# Side-chain swaps in a minibinder for an EVE domain-containing protein

The target is an EVE domain-containing protein from Thermoactinomycetaceae.

Target sequence: MNQAWIFQYNPRYGFDLMEYLKQYDPNDAETPTWSVNQHRKKIKKGDEVFFWKTQPDSGIYVIGRTLSDPFASHEPTRFGAIKCYVQFDYVLNKPILRKHLLTDPDFTHLSVLRNPKGTNFPVSPKEREILWEFFKHVGISSVF

Starting binder sequence: SIDKMRSLLDENTPESRREAAEMAIAAFEAGIDDDEKFAEVGKLGLAAVENDPEMKEKLLAALF

Predicted starting complex, target first:
């Protein structure tokens, strides 16, 4: 059974996922990677990923998956040496913002809401179920 | 107001819960600029509609 994760990014650090996706051609692009700085033994190939943008308007913008287990990159950086390959599957027609999740007590234990330091945050099966209700309500568009 | 919605939820009758839900919907339709207020109104509204699927759909449409 696949696990669900939040993978966080800050567009001010040089990668703006929404801008990247405007030019994205899956037939022509190199397979993207993402840092795995937490949960390195639990994140696995085929896991579901909700891509979380930091402030302002922090929240989930893109749904995807891991394409590999975590691996040691050739050259470590100060942001980490462990990466995994990822695939971007859907863009939300409206993002599910931090403020939306704060309205539902079932997200009390979602750590990205309380302490957003880090890259990779677990999503429980219950939280995943509710998130997909929200995703269906706002609508999703295939990246491809 | 938020205090009014809390009072209605404490009262906890079908009528008071419907009124709290309607207040939350009206607030979202009018717009809420403050994130803390947004979250509290949403929390109270979702509590009000816990056992009311039809009103929950209306609240979610206003929330998003």
């Amino acid at each position: 059974m696949n696990q669900a994760w939040i993978f966080q990014y800050n567009p001010r650090y040089g990668f703006d996922l929404m801008e990247y996706l405007k030019q994205y051609d899956p037939n022509d692009a190199e397979t993207p990677t993402w840092s795995v700085n937490q949960h390195r033994k639990k994140i696995k190939k085929g896991d579901e990923v909700f891509f979380w943008k930091t402030q302002p308007d922090s929240g989930i913008y893109v749904i995807g998956r891991t394409l590999s287990d975590p691996f040691a990159s050739h050259e470590p950086t100060r942001f980490g040496a462990i990466k995994c390959y990822v695939q971007f599957d859907y863009v939300l027609n409206k993002p599910i913002l931090r403020k939306h999740l704060l309205t539902d007590p079932d997200f009390t234990h979602l750590s990205v809401l309380r302490n957003p330091k880090g890259t990779n945050f677990p999503v429980s099966p219950k939280e995943r179920e509710i998130l997909w209700e929200f995703f269906k309500h706002v609508g999703i568009s295939s990246v491809f | 107001s938020i205090d009014k919605m809390r009072s209605l939820l404490d009262e906890n009758t079908p009528e008071s819960r419907r009124e709290a839900a309607e207040m939350a919907i009206a607030a979202f339709e009018a717009g809420i600029d403050d994130d803390e207020k947004f979250a509290e109104v949403g929390k109270l509204g979702l509590a009000a509609v816990e056992n009311d699927p039809e009103m929950k759909e209306k609240l979610l449409a206003a929330l998003f």

All structures and binding outcomes here are computed predictions, not experimental measurements.

## Asp35 to tryptophan

With tryptophan in place of the binder's Asp35, predicted binding is weaker than for the starting sequence. Asp35, on helix 3, rests against the target's Lys99, whereas the variant cannot be placed reliably on the target. A bulky ring may suit this positively charged spot less than a small acid does.

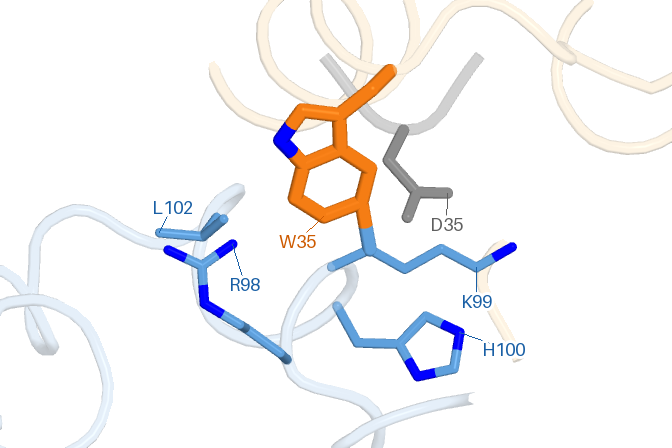
Tryptophan (orange) in place of binder Asp35 (gray), with target Arg98, Lys99, His100 and Leu102 in blue. Each close-up shows one of several predicted models, with close polar atoms joined by dashes; the text follows the consensus of the predictions, so the two can differ.

## Asp35 and Leu60 to serine

A variant with serine in place of both Asp35 and Leu60 scores below the parent sequence, the best design so far. Leu60, on helix 4, touches target His137 and hydrogen-bonds to it through the backbone. The variant has no dependable pose, so either swap could be responsible.

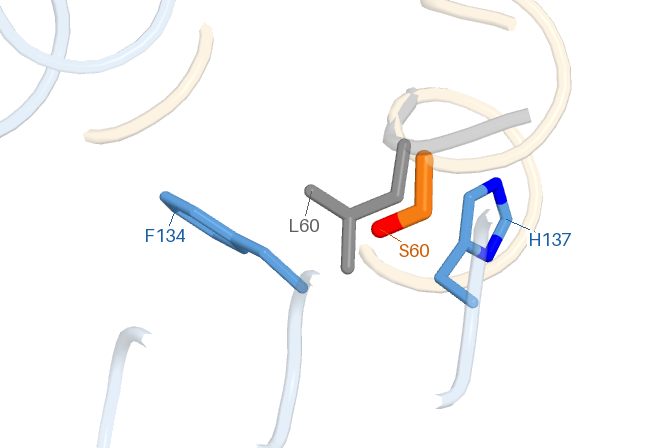
Serine in place of Leu60, overlaid on the parent pose beside target Phe134 and His137.

## Phe38 to valine, Phe64 to glutamine

Valine in place of Phe38, with glutamine in place of Phe64, is expected to give a weaker binder. Phe38, on helix 3, lies against target Lys99, His100 and Thr103. Phe64, at the binder's tail, nestles among target Ile96, His100, Phe134, His137 and Val138. Without the two rings the pose becomes uncertain, plausibly because much nonpolar packing is lost.

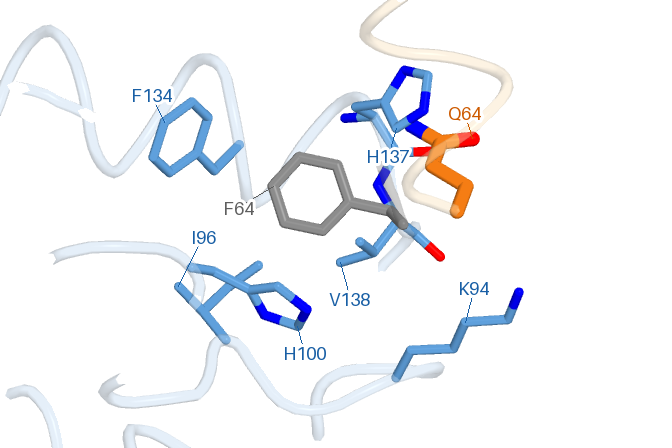
Glutamine in place of Phe64, overlaid on the parent pose near target Ile96, His100, Phe134 and Val138.

## Leu46 to aspartate

Aspartate in place of Leu46 weakens predicted binding. The helix 3 leucine contacts target Thr103 and Asp104, while the variant finds no convincing position. Repulsion between the new acid and Asp104 is a likely reason.

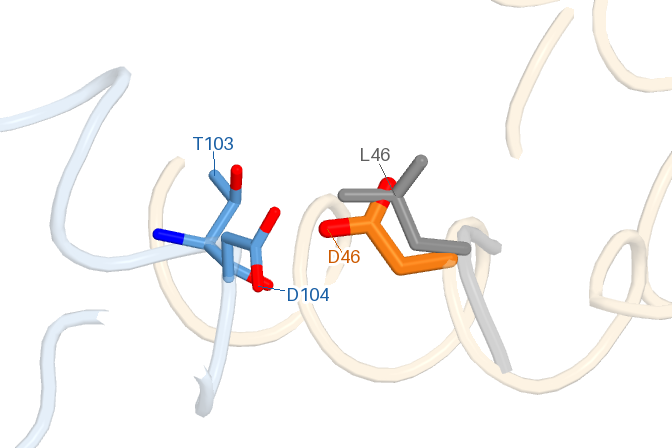
Aspartate in place of Leu46, overlaid on the parent pose beside target Thr103 and Asp104.

## Lys43 to tyrosine

With tyrosine in place of Lys43, the variant scores about level with the parent sequence. This helix 3 position trades contact with target Thr103 for contact with Pro105, apparently an even exchange. Lys43 stays.

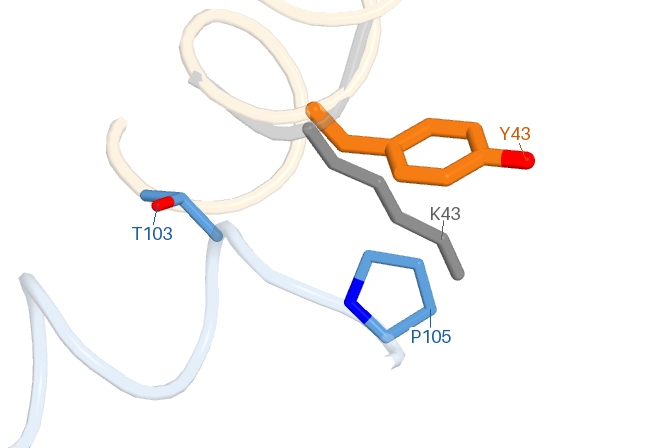
Tyrosine in place of Lys43, with target Thr103 and Pro105.

## Gly42 to glutamine, Leu63 to phenylalanine

Predicted binding is weaker with glutamine in place of Gly42 and phenylalanine in place of Leu63. Gly42, on helix 3, only grazes target Thr103, and Leu63, on helix 4, brushes His100 and Thr103. Both swaps add bulk and may crowd the interface, though the variant's pose is too uncertain to show this.

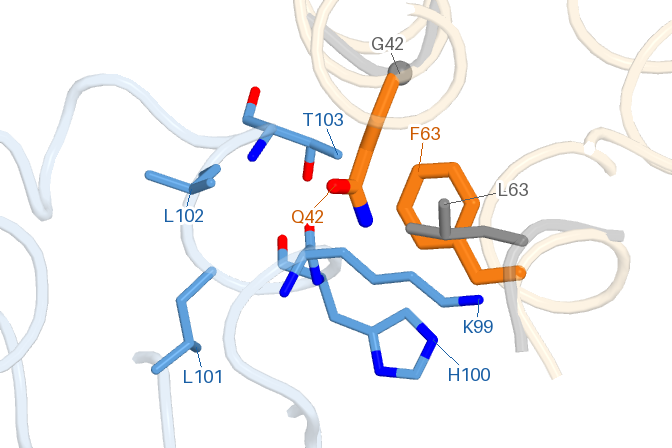
Glutamine in place of Gly42 and phenylalanine in place of Leu63, overlaid on the parent pose along target Lys99 to Thr103.

## Ala39 to isoleucine

Isoleucine in place of Ala39 is expected to make a far stronger binder. From helix 3, alanine reaches only target Leu102, but isoleucine meets Lys99 as well. Elsewhere, binder Asp35 gains a salt bridge to Lys99, and binder Glu57 gains a hydrogen bond to target His137 as Leu60 loses its backbone bond there.

The branched side chain probably covers more of the leucine and the lysine's hydrocarbon stem, steadying the whole interface. This variant becomes the parent sequence.

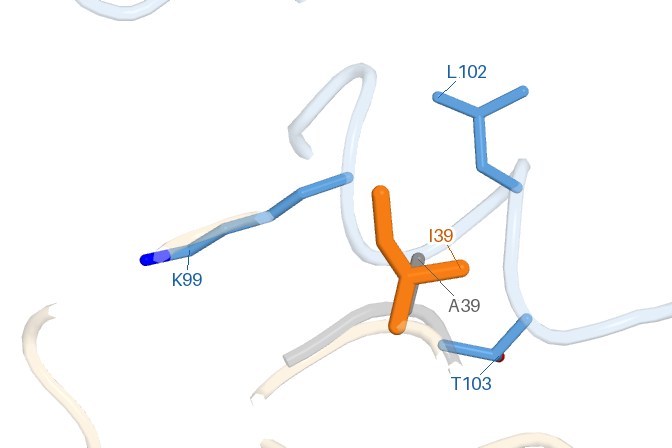
Isoleucine in place of Ala39, with target Lys99, Leu102 and Thr103.

## Phe38 to valine, Phe64 to glutamine, with Ile39 present

Repeated on the new parent sequence, valine in place of Phe38 plus glutamine in place of Phe64 scores far below it. In the parent, both rings keep their earlier contacts, and Phe64 also makes a backbone hydrogen bond to target Lys94. The variant again lacks a reliable pose, so Ile39 does not appear to compensate for the missing rings.

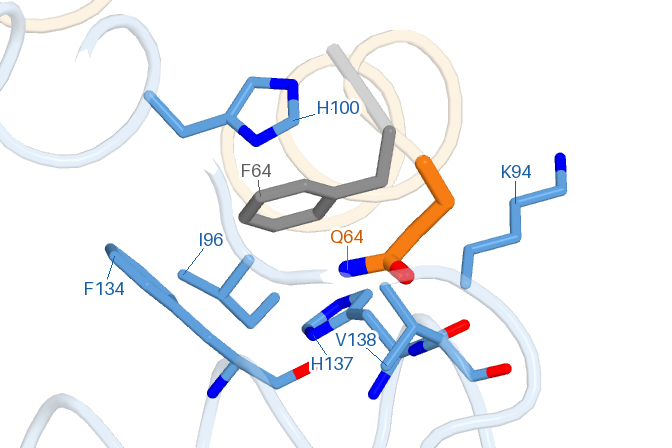
Glutamine in place of Phe64, overlaid on the parent pose near target Lys94, Ile96, His100 and Phe134.

## Lys43 to leucine, Leu60 to tyrosine

Leucine in place of Lys43 and tyrosine in place of Leu60 make predicted binding much weaker. In the parent, Lys43 meets target Thr103, and Leu60 sits against target Phe134 and His137. The variant's contacts cannot be trusted. Since position 43 tolerates tyrosine, an oversized ring at 60 is a reasonable suspect, but neither swap is tested alone.

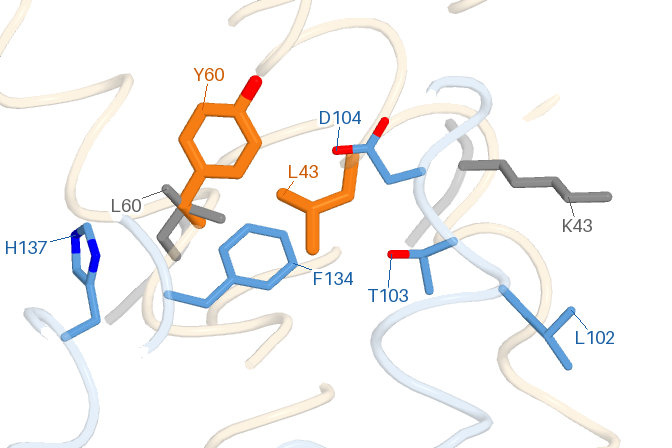
Leucine in place of Lys43 and tyrosine in place of Leu60, overlaid on the parent pose near target Thr103, Phe134 and His137.

## Phe38 to glutamine, Phe64 to leucine

The variant with glutamine in place of Phe38 and leucine in place of Phe64 scores far below the parent sequence. The two rings' packing around target His100 gives way to an unresolved pose. Keeping position 64 nonpolar is therefore not enough, at least when position 38 turns polar.

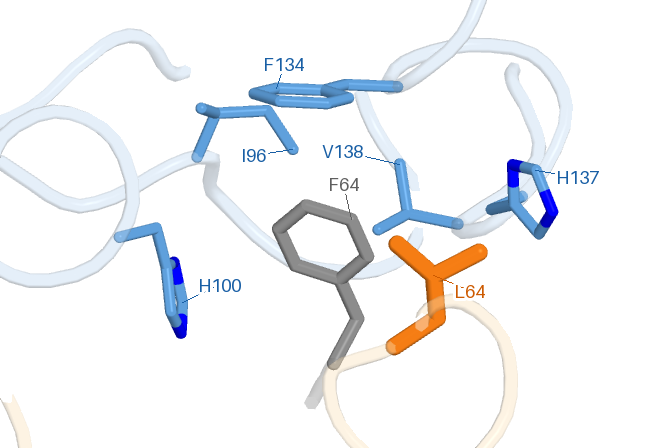
Leucine in place of Phe64, overlaid on the parent pose among target Ile96, His100, Phe134, His137 and Val138.

## Asp35 to glutamate

Glutamate in place of Asp35 leaves predicted binding about the same. The longer acid still touches target Lys99 but loses the salt bridge, which suggests that the bridge itself is dispensable. Asp35 is retained.

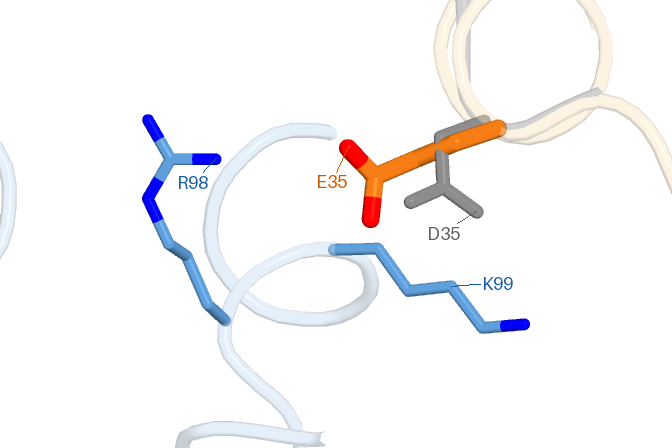
Glutamate in place of Asp35, with target Arg98 and Lys99.

## Leu46 to arginine, Ala61 to glutamate

With arginine in place of Leu46 and glutamate in place of Ala61, the variant scores above the parent sequence. Arginine keeps leucine's contacts with target Thr103 and Asp104, adding hydrogen bonds to the threonine's side chain and backbone and a salt bridge to the aspartate. On helix 4, Glu61 leans on target His137, which alanine hardly reaches.

The new polar bonds make arginine the likelier contributor, although the two effects are not separated. Both swaps are carried forward.

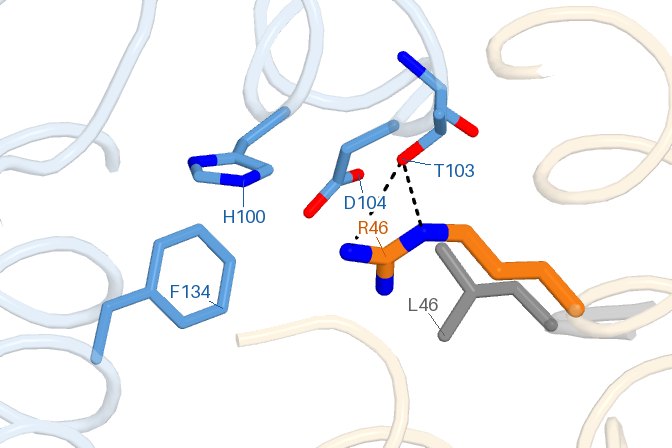
Arginine in place of Leu46, with target His100, Thr103, Asp104 and Phe134.

## Glu57 to glutamine

Predicted binding is essentially unchanged with glutamine in place of Glu57. This helix 4 residue's hydrogen bond to target His137 fades to a glancing contact, so the bond seems to contribute little. The parent sequence keeps Glu57.

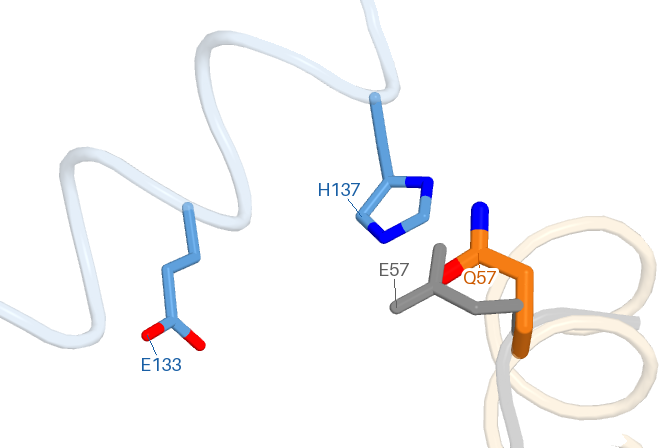
Glutamine in place of Glu57, with target Glu133 and His137.

## Phe38 to tyrosine

Tyrosine in place of Phe38 is expected to yield a weaker binder. The ring still meets target Lys99 and Thr103 but loses His100, and binder Glu57 loses its hydrogen bond to target His137. Tyrosine adds only a hydroxyl group, which may be awkward to bury here.

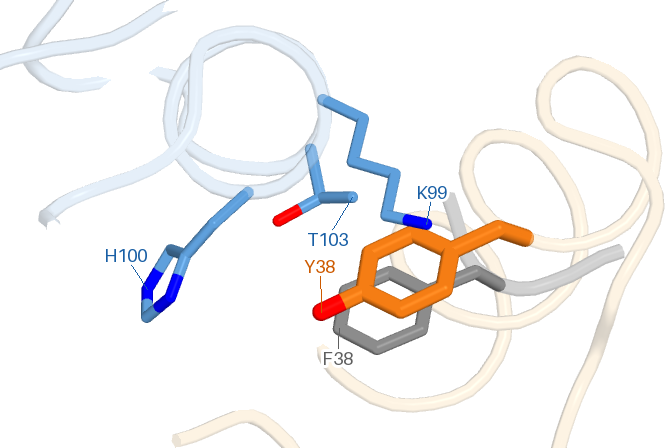
Tyrosine in place of Phe38, with target Lys99, His100 and Thr103.

## Arg46 to histidine

Histidine in place of Arg46 strengthens predicted binding. It gives up the salt bridge to target Asp104 and the bond to the Thr103 backbone, but still touches both residues, keeps a hydrogen bond to Thr103 and now reaches Pro105. Binder Leu60 also gains contact with target Glu133 and Phe134.

The fit of a compact polar ring may matter more here than charge pairing. His46 joins the parent sequence.

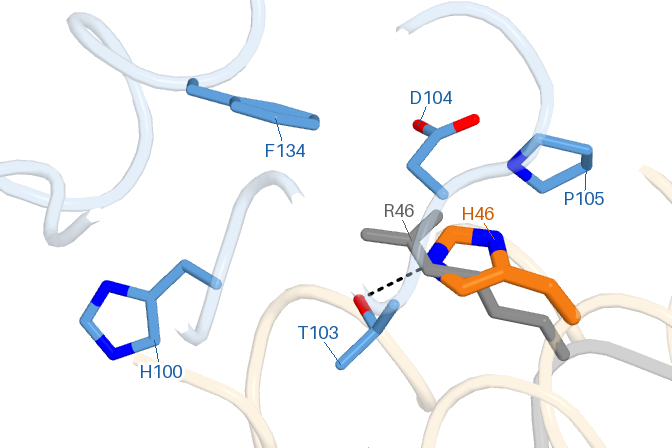
Histidine in place of Arg46, with target Thr103, Asp104 and Pro105.

## Ile39 to alanine

Restoring alanine in place of Ile39 gives a variant that scores far below the parent sequence. Isoleucine's packing against target Lys99 and Leu102 dwindles to faint contact with Leu102 and Thr103. Binder Asp35 loses its salt bridge, and a new hydrogen bond between the backbones of binder Lys43 and target Thr103 does not make up the difference. The reversal supports a central role for nonpolar bulk at position 39.

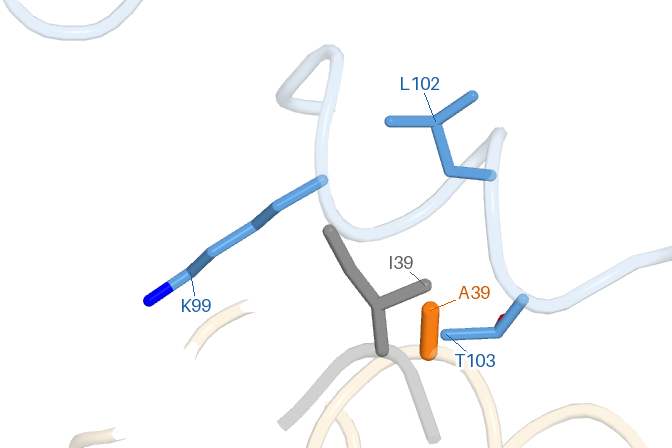
Alanine in place of Ile39, with target Lys99, Leu102 and Thr103.

## Glu61 to isoleucine

Isoleucine in place of Glu61 scores on a par with the parent sequence. Glu61 by now only skims target His137, as does isoleucine, and binder Leu60 loses contact with target Glu133. Position 61 appears too peripheral for its chemistry to matter much, and glutamate stays.

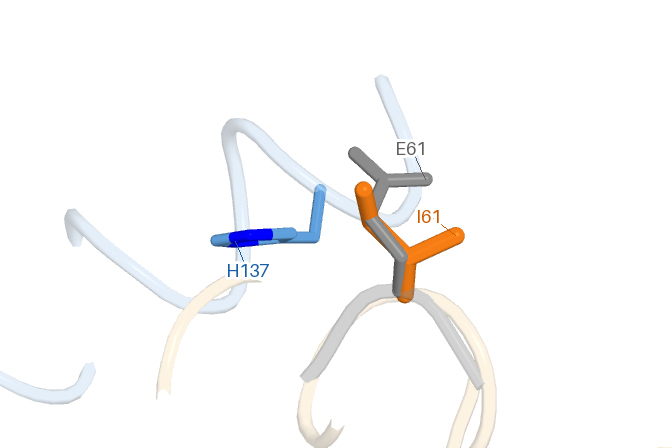
Isoleucine in place of Glu61, with target His137.

## What this target wants from a binder

The best design carries isoleucine in place of Ala39, histidine in place of Leu46 and glutamate in place of Ala61. Its interface is modelled with confidence, and it is expected to be a far stronger binder than the starting sequence.

Final binder sequence: SIDKMRSLLDENTPESRREAAEMAIAAFEAGIDDDEKFIEVGKLGHAAVENDPEMKEKLLEALF

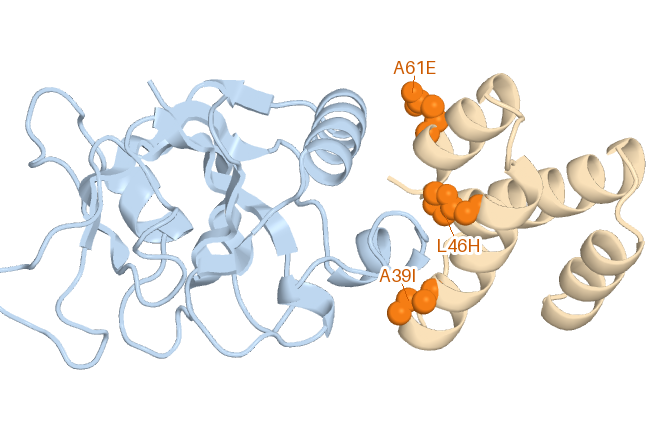
The final complex, with the target pale blue, the binder pale orange and the side chains that differ from the start as orange spheres.

The predictions favor close packing of binder helix 3 along the target from Lys99 to Pro105. Isoleucine at 39 has the clearest support, from swaps in both directions. Position 38 prefers phenylalanine even to tyrosine, and position 46 fares best with histidine, which both packs and hydrogen-bonds.

Toward the binder's tail, the models favor keeping Leu60 against target Phe134 and His137, and Phe64 in the largely nonpolar patch beside them, although that evidence comes from paired swaps. There is more latitude at 57 and 61, while 35 accepts either acid and 43 accepts tyrosine.

The predictions argue against tryptophan at 35, alanine at 39, aspartate at 46, enlarging 42 and 63 together, and giving up both Phe38 and Phe64.